Mutating a nanobody against ApaG

The target is ApaG, a small protein from Gammaproteobacteria.

Target sequence: MSDYQIKVDIKTEYLPRQSEPRKQQYAFAYHIAIANQGSESAQLISRHWIIIDGNQARQEVKGQGVVGEQPLITPGETFRYSSGVILETEVGTMSGTYHMLSETGTPFDAPIPTFLLAIPNAVH

Starting nanobody: QLQLVESGGGLVQAGGSMRLSCAASGSFSNNTMGWHRQAPGKQRELVAAISDTFTFYDDSVKGRFTISRDNTKNTVYLQMNSLKVEDTAVYYCARLATGILDPDYWGQGTQVTVSS

This is the structural model for those sequences.
């Protein structure tokens, strides 16, 4: 079918020591694994994030690369990185897209599945 | 094109202090600015970030480092106190998108070396 199979897996972590709940600042780490399950190498060029907080406020973020890199990910390899986000609410979601370029020059999108950001024991 | 120029790095003894500066070629009053560092063999890691509404510090530097900015000079600062050998790294000024701590633009970096 497609030579472009990128799997994105995410784990998240609430950061209590870097949060200030009395100022409505809740910090989270996200740990991303980007696996190339296709047959061609692919380079991550840019990312597009959609962030929705617990008040349904929406933010969009676009930028080149991730953590200062535009990694080339070969078949069977996984690129891993971590970063963070600060929400004004105890819960929210992130989703988005990595914009990729195949080794033959074909651009394609790798979807980032929606993932939850929540402090421990949030009840909603 | 945005240009970020870091200065203030150098050699310092453990326990000492140093202040880094980052001058921007344009206004950043509506932006989140940050400092990242990269030790040999490691990925860049966020050290501190500042916006109009928040400050953020990595746990390893909280209480020792202070980020600040002067919007009239388009300059962001990192005051580093009680320096440790493990703070040795190239320090990068960066522009971050609002709310997210992953930069979309980087300076060239300035070396900080902490000797024992």
């Amino acid at each position: 079918m497609s030579d472009y199979q990128i799997k994105v897996d995410i784990k998240t972590e609430y950061l209590p020591r870097q949060s200030e709940p009395r100022k409505q600042q809740y910090a989270f780490a996200y740990h991303i694994a980007i696996a190339n399950q296709g047959s061609e190498s692919a380079q991550l060029i840019s990312r597009h994030w959609i962030i929705i907080d617990g008040n349904q406020a929406r933010q969009e973020v676009k930028g080149q690369g991730v953590v200062g890199e535009q990694p080339l990910i070969t078949p069977g390899e996984t690129f891993r990185y971590s970063s963070g986000v600060i929400l004004e609410t105890e819960v929210g979601t992130m989703s988005g897209t990595y914009h990729m370029l195949s080794e033959t020059g074909t651009p394609f999108d790798a979807p980032i599945p929606t993932f939850l950001l929540a402090i421990p024991n949030a009840v909603h | 094109q945005l240009q970020l120029v870091e200065s203030g790095g150098g050699l310092v003894q453990a326990g000492g202090s140093m202040r880094l500066s980052c001058a921007a070629s344009g206004s950043f009053s509506n932006n989140t600015m940050g400092w990242h560092r990269q030790a040999p063999g490691k990925q860049r890691e966020l050290v501190a970030a500042i916006s109009d509404t928040f400050t953020f510090y990595d746990d390893s530097v909280k209480g020792r480092f202070t980020i600040s900015r002067d919007n009239t000079k388009n300059t962001v600062y990192l005051q580093m106190n009680s320096l440790k050998v493990e703070d040795t790294a190239v320090y990068y000024c960066a522009r971050l998108a609002t709310g997210i701590l992953d930069p979309d633009y980087w300076g060239q970096g300035t070396q900080v070396t902490v000797s024992s």

The site is a β-sheet surface where R47 lies among Y30, W49 and V61, with the S83–I86 strand alongside and R17 and Q18 on a flanking helix. Numbering is sequential along each chain, not by an antibody scheme. Mutated residues are always the nanobody's, and their contact partners ApaG's. All structures and outcomes here come from computation, not experiment. Each design is built on the reference, the best so far, initially the starting nanobody.

1. F56→M/P103→Q changes a CDR2 ring resting on ApaG Q18 and a CDR3 proline whose backbone hydrogen-bonds to R47. The predicted loss is large. No reliable complex emerges, and neither mutation can be singled out.

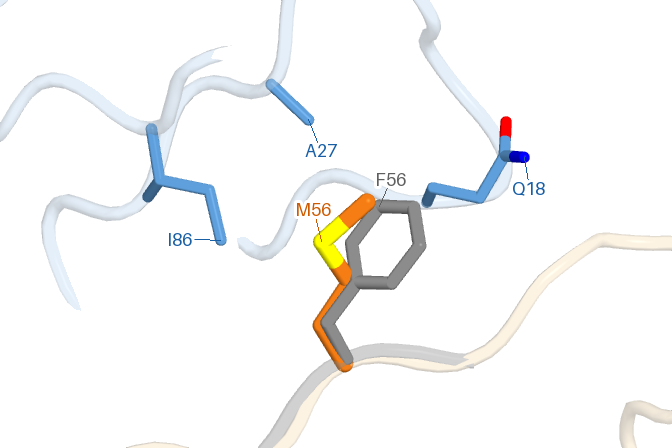
F56→M overlaid on the reference pose, with the old side chain gray, the new orange, and ApaG Q18, A27 and I86 blue. Only one of the repeated predictions is pictured each time, with dashes for its possible hydrogen bonds; the discussion ignores those that don't recur across predictions.

2. F54→S/Y57→R/L101→S/P103→Q alters the proline again, along with F54 (against Q25 and I86), Y57 (grazing Q18) and L101, which pairs backbones with G84 and covers I86. This is computed to be strongly unfavorable. The pose becomes uncertain, plausibly in part because I86 loses hydrophobic cover.

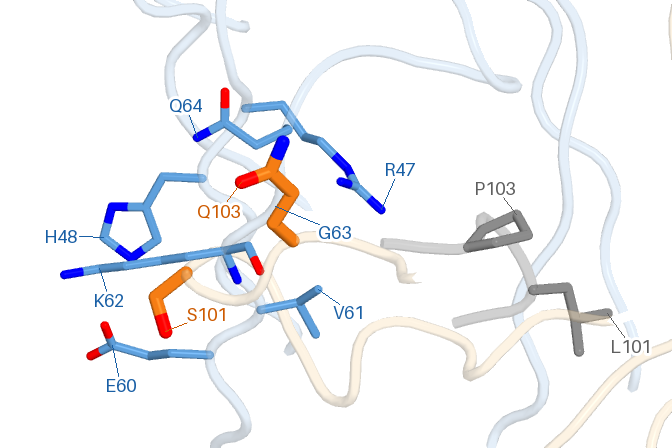
L101→S/P103→Q overlaid on the reference pose, with ApaG R47, H48 and E60–Q64.

3. P103→D changes only the proline bonded to R47. It underperforms badly in silico. With no dependable pose to inspect, I can only infer that a carboxylate suits this spot poorly.

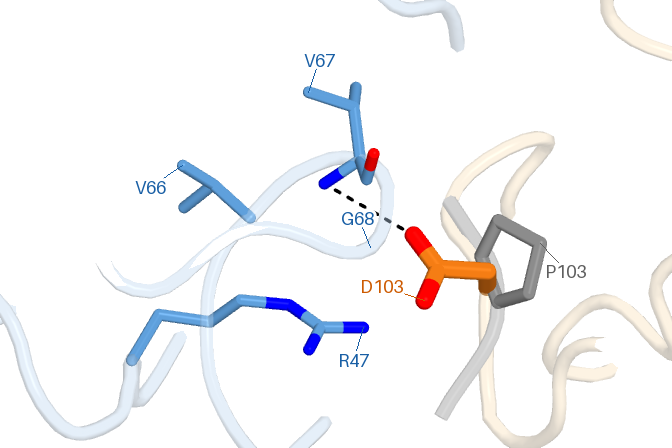
P103→D with ApaG R47 and V66–G68.

4. F54→Y/D58→W modifies the ring against Q25 and I86 and a CDR2 aspartate skirting Q18. The prediction is essentially unchanged. Y54 keeps I86, while W58 only brushes L15 and Q18, apparently too peripheral to matter.

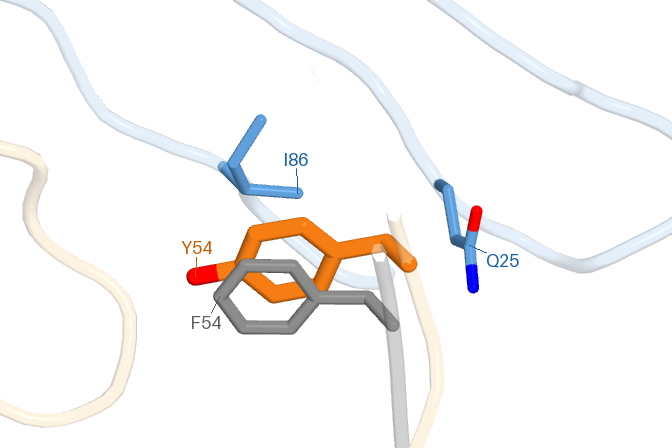
F54→Y with ApaG Q25 and I86.

5. T53→K/A97→D/I100→T/D102→E spans CDR2 and CDR3. T53's backbone bonds to Q25, A97 touches V61, I100 lies against Y30, W49 and V61, and D102 engages R47 and the V67 backbone. A predicted gain makes this the reference. K53 and D97 add salt bridges to E88 and R47, and E102 keeps R47 while hydrogen-bonding to Y30 and W49. Together these seem to outweigh looser contact at T100 and a lost backbone bond from binder G99 to I86.

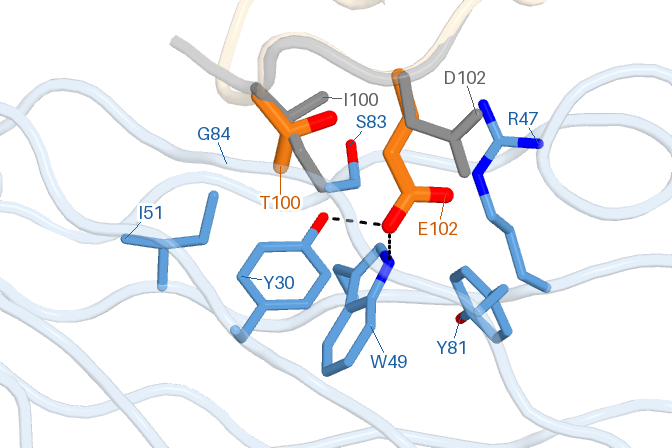
D102→E/I100→T with ApaG Y30, R47, W49 and S83.

6. D58→N removes a charge at the edge of Q18 and is computed to be neutral. Asparagine makes equally little contact, which probably explains the indifference.

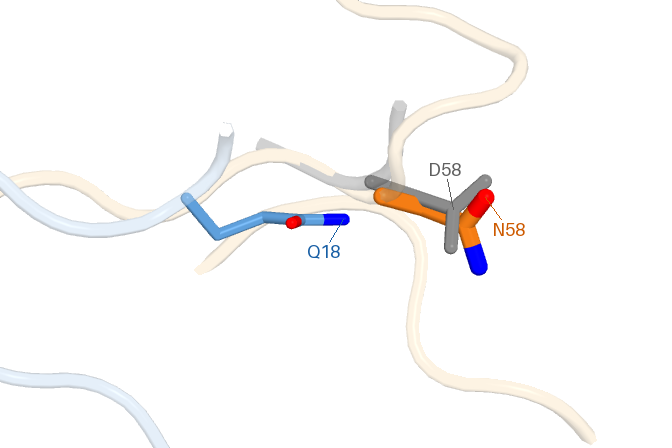
D58→N with ApaG Q18.

7. F56→N replaces the ring now lying across Q18 and I86. The result is a large predicted loss. N56 bonds to the Q18 backbone and still meets I86, but binder E102 loses its bond to W49. A small amide seems a poor substitute for broad nonpolar contact.

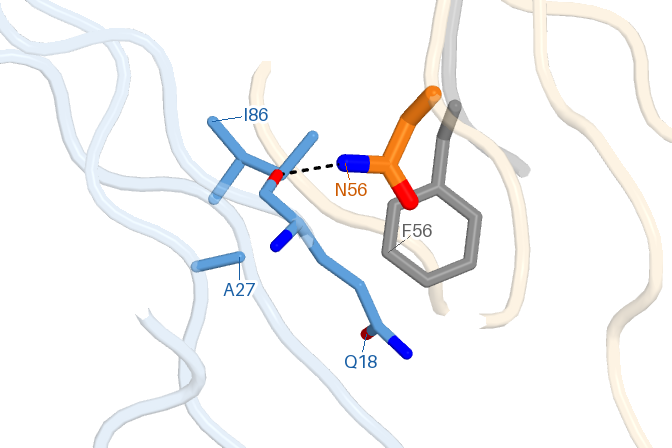
F56→N with ApaG Q18, A27 and I86.

8. E102→D shortens the acid contacting Y30, R47, W49 and S83. It ties in silico, so E102 stays. Aspartate packs less but keeps the salt bridge and bonds to Y30, W49 and S83, suggesting that the carboxylate matters more than its reach.

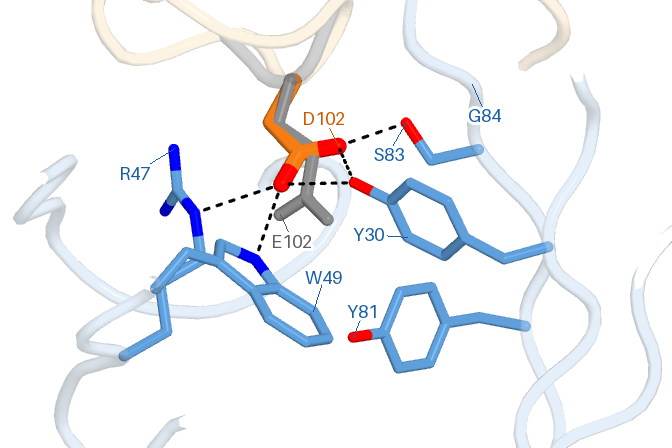
E102→D with ApaG Y30, R47, W49 and S83.

9. D52→N/T98→N changes a CDR2 residue with no steady partner and a CDR3 residue grazing Q59. The pair is computed to be favorable and is carried forward. N98's backbone now bonds to Q59, a possible cause, although removing the charge at 52, still without a partner, could also contribute.

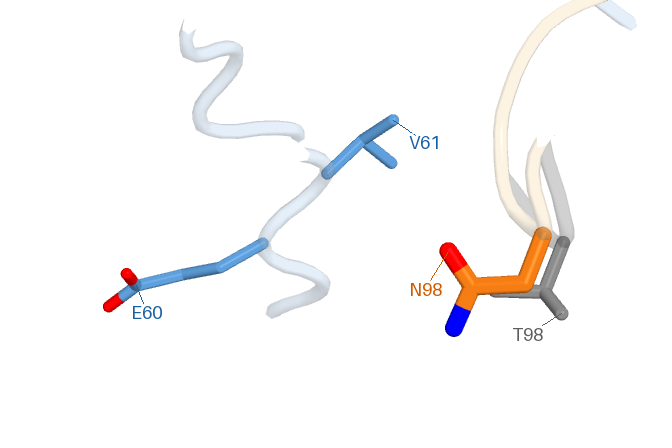
T98→N with ApaG E60 and V61.

10. F56→V/N98→D alters the ring touching L15, Q18 and I86 and the residue bonded to Q59. The design falls far below the reference in silico. V56 retains only Q18, D98 loses the bond, and binder L101 slips off I86. Thinner hydrophobic cover is a likely contributor.

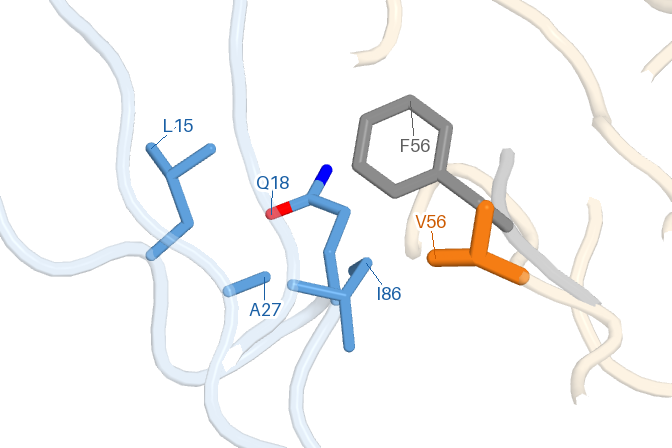
F56→V with ApaG L15, Q18 and I86.

11. P103→A replaces the proline, which now rests against V67. It outperforms in silico and becomes the reference. A103 recovers the backbone bond to R47, perhaps because alanine frees the main chain without adding a larger polar group.

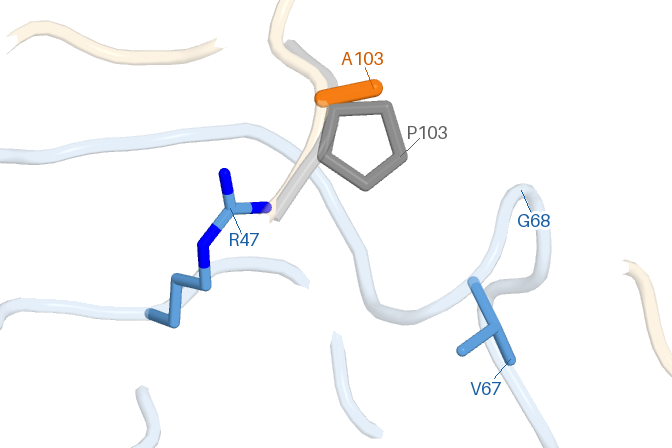
P103→A with ApaG R47, V67 and G68.

12. D97→G/L101→I changes the aspartate contacting R47 and V61 and the leucine on G84 and I86. A large predicted loss follows. Position 97 loses its salt bridge, and I101 still packs but lacks the backbone bond to G84, possibly because β-branching shifts the chain. Either could be responsible.

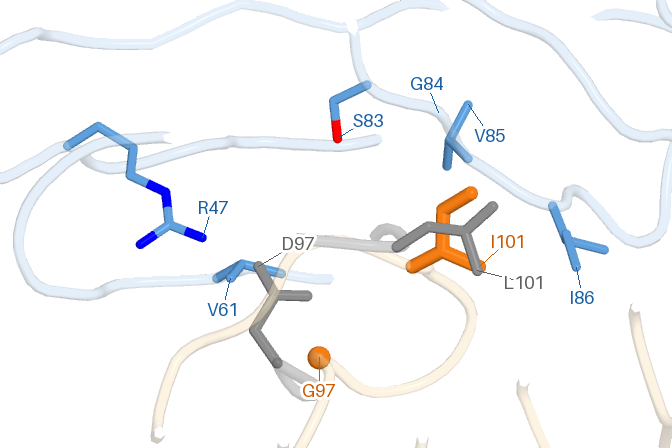
L101→I/D97→G with ApaG R47, V61, G84 and I86.

13. D97→S changes only that partner of R47 and V61. It is computed to be strongly unfavorable. Serine keeps V61 but loses the salt bridge, while binder N98 and T100 lose their hold on Q59 and W49. The charge probably helps anchor the loop.

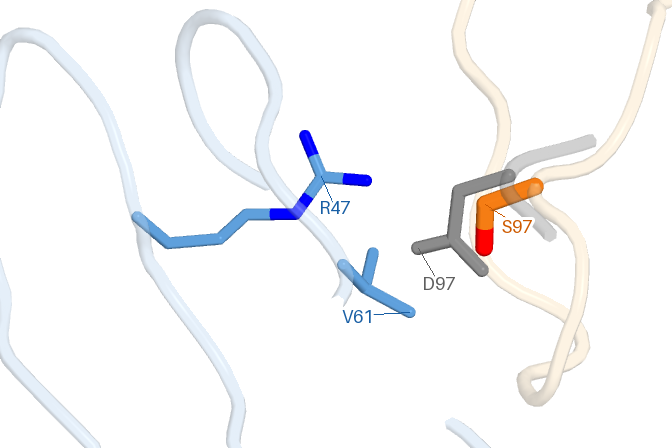
D97→S with ApaG R47 and V61.

14. D97→E/G99→D/L101→I/D104→G changes the same aspartate and leucine, plus G99, loosely near Q59 and V61, and D104, loosely near R47 and G63. The predicted loss is large. E97 misses the salt bridge, I101 again lacks the G84 bond, and D99, despite a backbone bond to Q59, approaches ApaG E88, where repulsion is likely.

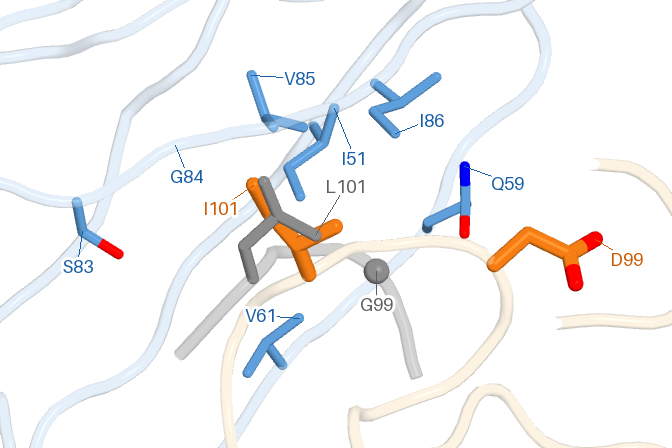
L101→I/G99→D with ApaG Q59, V61, G84 and I86.

15. F56→Y/N98→R/L101→D/A103→D replaces two residues covering I86 and those with backbone bonds to Q59 and R47. It underperforms severely in silico, yielding no trustworthy pose. An acid in leucine's hydrophobic place is one suspect, and D103 echoes design 3.

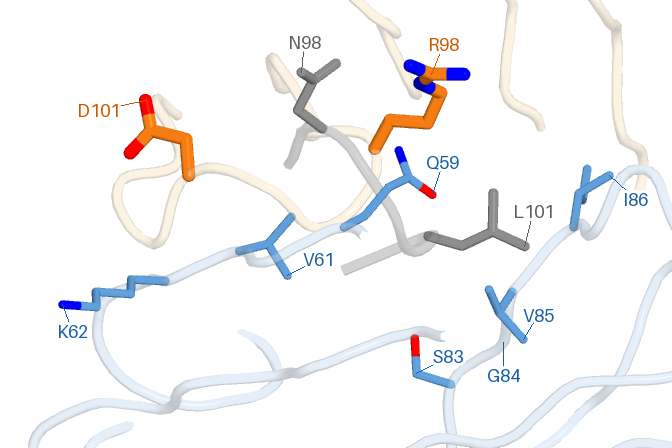
L101→D/N98→R overlaid on the reference pose, with ApaG Q59, V61, G84 and I86.

16. Y57→F/T100→I removes hydroxyls from residues grazing Q18 and resting on W49, respectively. This is computed to be highly unfavorable. F57 stays peripheral and I100 adds V61, while binder E102 stops packing against R47. Isoleucine may disturb that polar cluster, but the contacts hardly explain so large a drop.

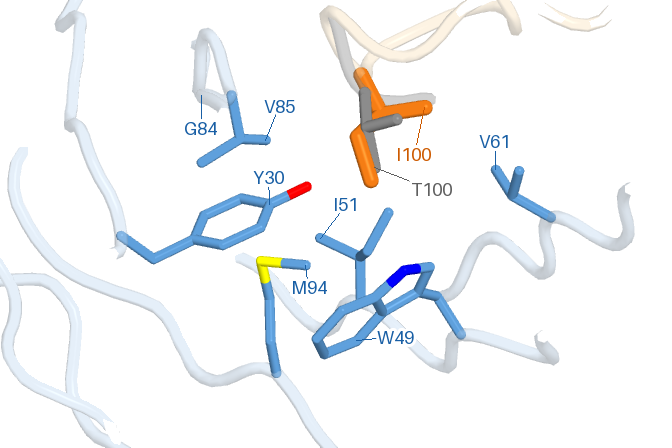
T100→I with ApaG Y30, W49, I51 and V61.

17. F56→V/D97→G/N98→V/D104→N changes the ring on Q18 and I86, an R47 salt-bridge partner, the residue bonded to Q59 and the peripheral D104. The outcome is a predicted loss. V56 loses I86 and G97 the bridge, while V98 leans on Q59. Binder G99 regains its backbone bond to I86, perhaps explaining a milder decline than in designs 10 and 12.

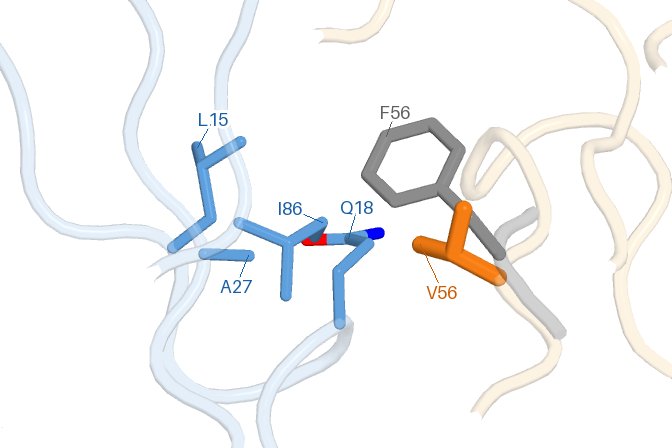
F56→V with ApaG L15, Q18 and I86.

18. F56→Y/Y57→R/E102→S/D104→P alters both aromatics near Q18, the glutamate linking Y30, R47 and W49, and the lightly engaged D104. It underperforms heavily in silico. No convincing pose remains; losing the carboxylate at 102 and constraining the loop with proline are both plausible causes.

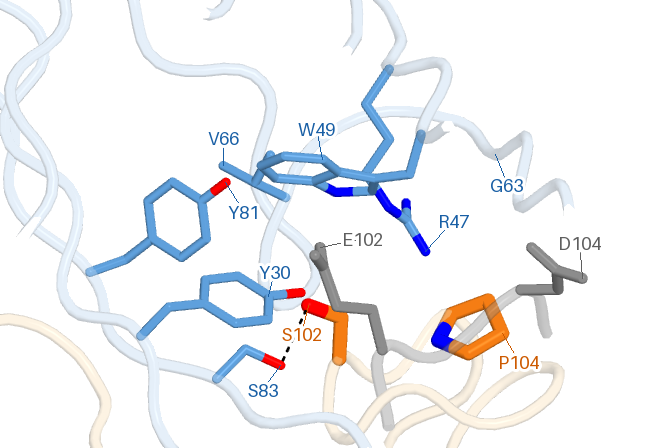
E102→S/D104→P overlaid on the reference pose, with ApaG Y30, R47 and W49.

19. F54→Y/D58→S/N98→D/D104→S changes a ring on I86, the residue bonded to Q59, and aspartates skimming Q18 and R47. The prediction is level, and the reference stands. Y54, S58 and D98 preserve the old contacts, and S104 bonds to R47 and the Q64 backbone without net benefit. These positions appear tolerant.

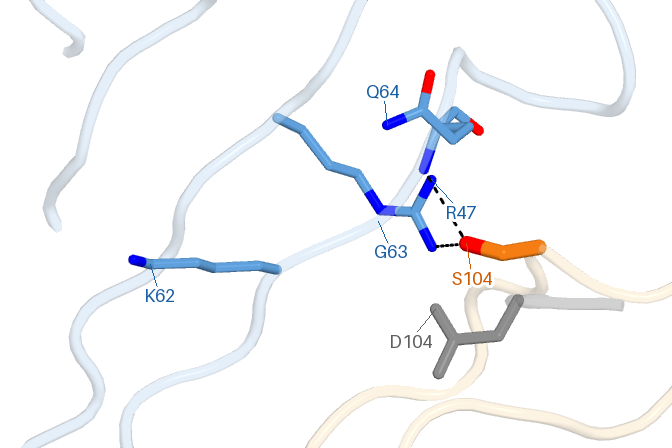
D104→S with ApaG R47 and K62–Q64.

The best is design 11, which carries D52→N/T53→K/A97→D/T98→N/I100→T/D102→E/P103→A. It shows a large predicted gain over the start, with a confidently modelled interface.

Final nanobody: QLQLVESGGGLVQAGGSMRLSCAASGSFSNNTMGWHRQAPGKQRELVAAISNKFTFYDDSVKGRFTISRDNTKNTVYLQMNSLKVEDTAVYYCARLDNGTLEADYWGQGTQVTVSS

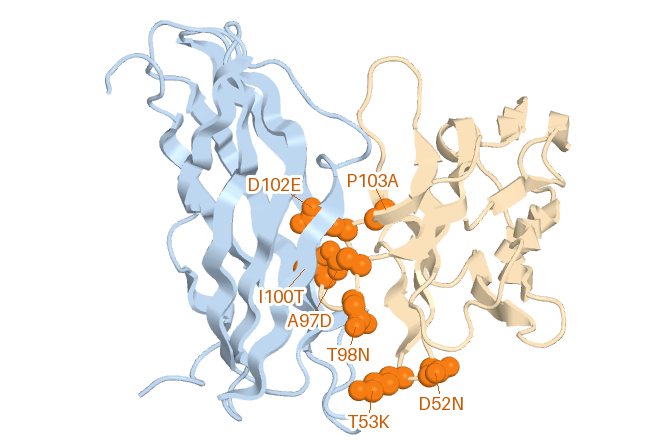
The final complex, with ApaG pale blue, the nanobody pale orange and its mutated side chains as orange spheres.

The predictions favor a CDR3 that offers ApaG R47 two carboxylates: aspartate specifically at 97, and either acid at 102, which also hydrogen-bonds to Y30 and W49. They favor leucine at 101, pairing with the target's G84 backbone and covering I86 together with phenylalanine at 56 and an aromatic ring at 54. Alanine does best of the residues tried at 103. Binder N52, K53 (facing ApaG E88), N98 and T100 belong to the preferred combination, though none is tested alone.

Binder positions 58 and 104 appear to allow some variation. The changes to avoid are shrinking F56, removing the charge at 97 and putting aspartate at 103. On the weaker evidence of combined mutations, the predictions also disfavor glutamine at 103, polar or β-branched residues at 101, loss of the acid at 102, and an acid at 99 near the target's E88.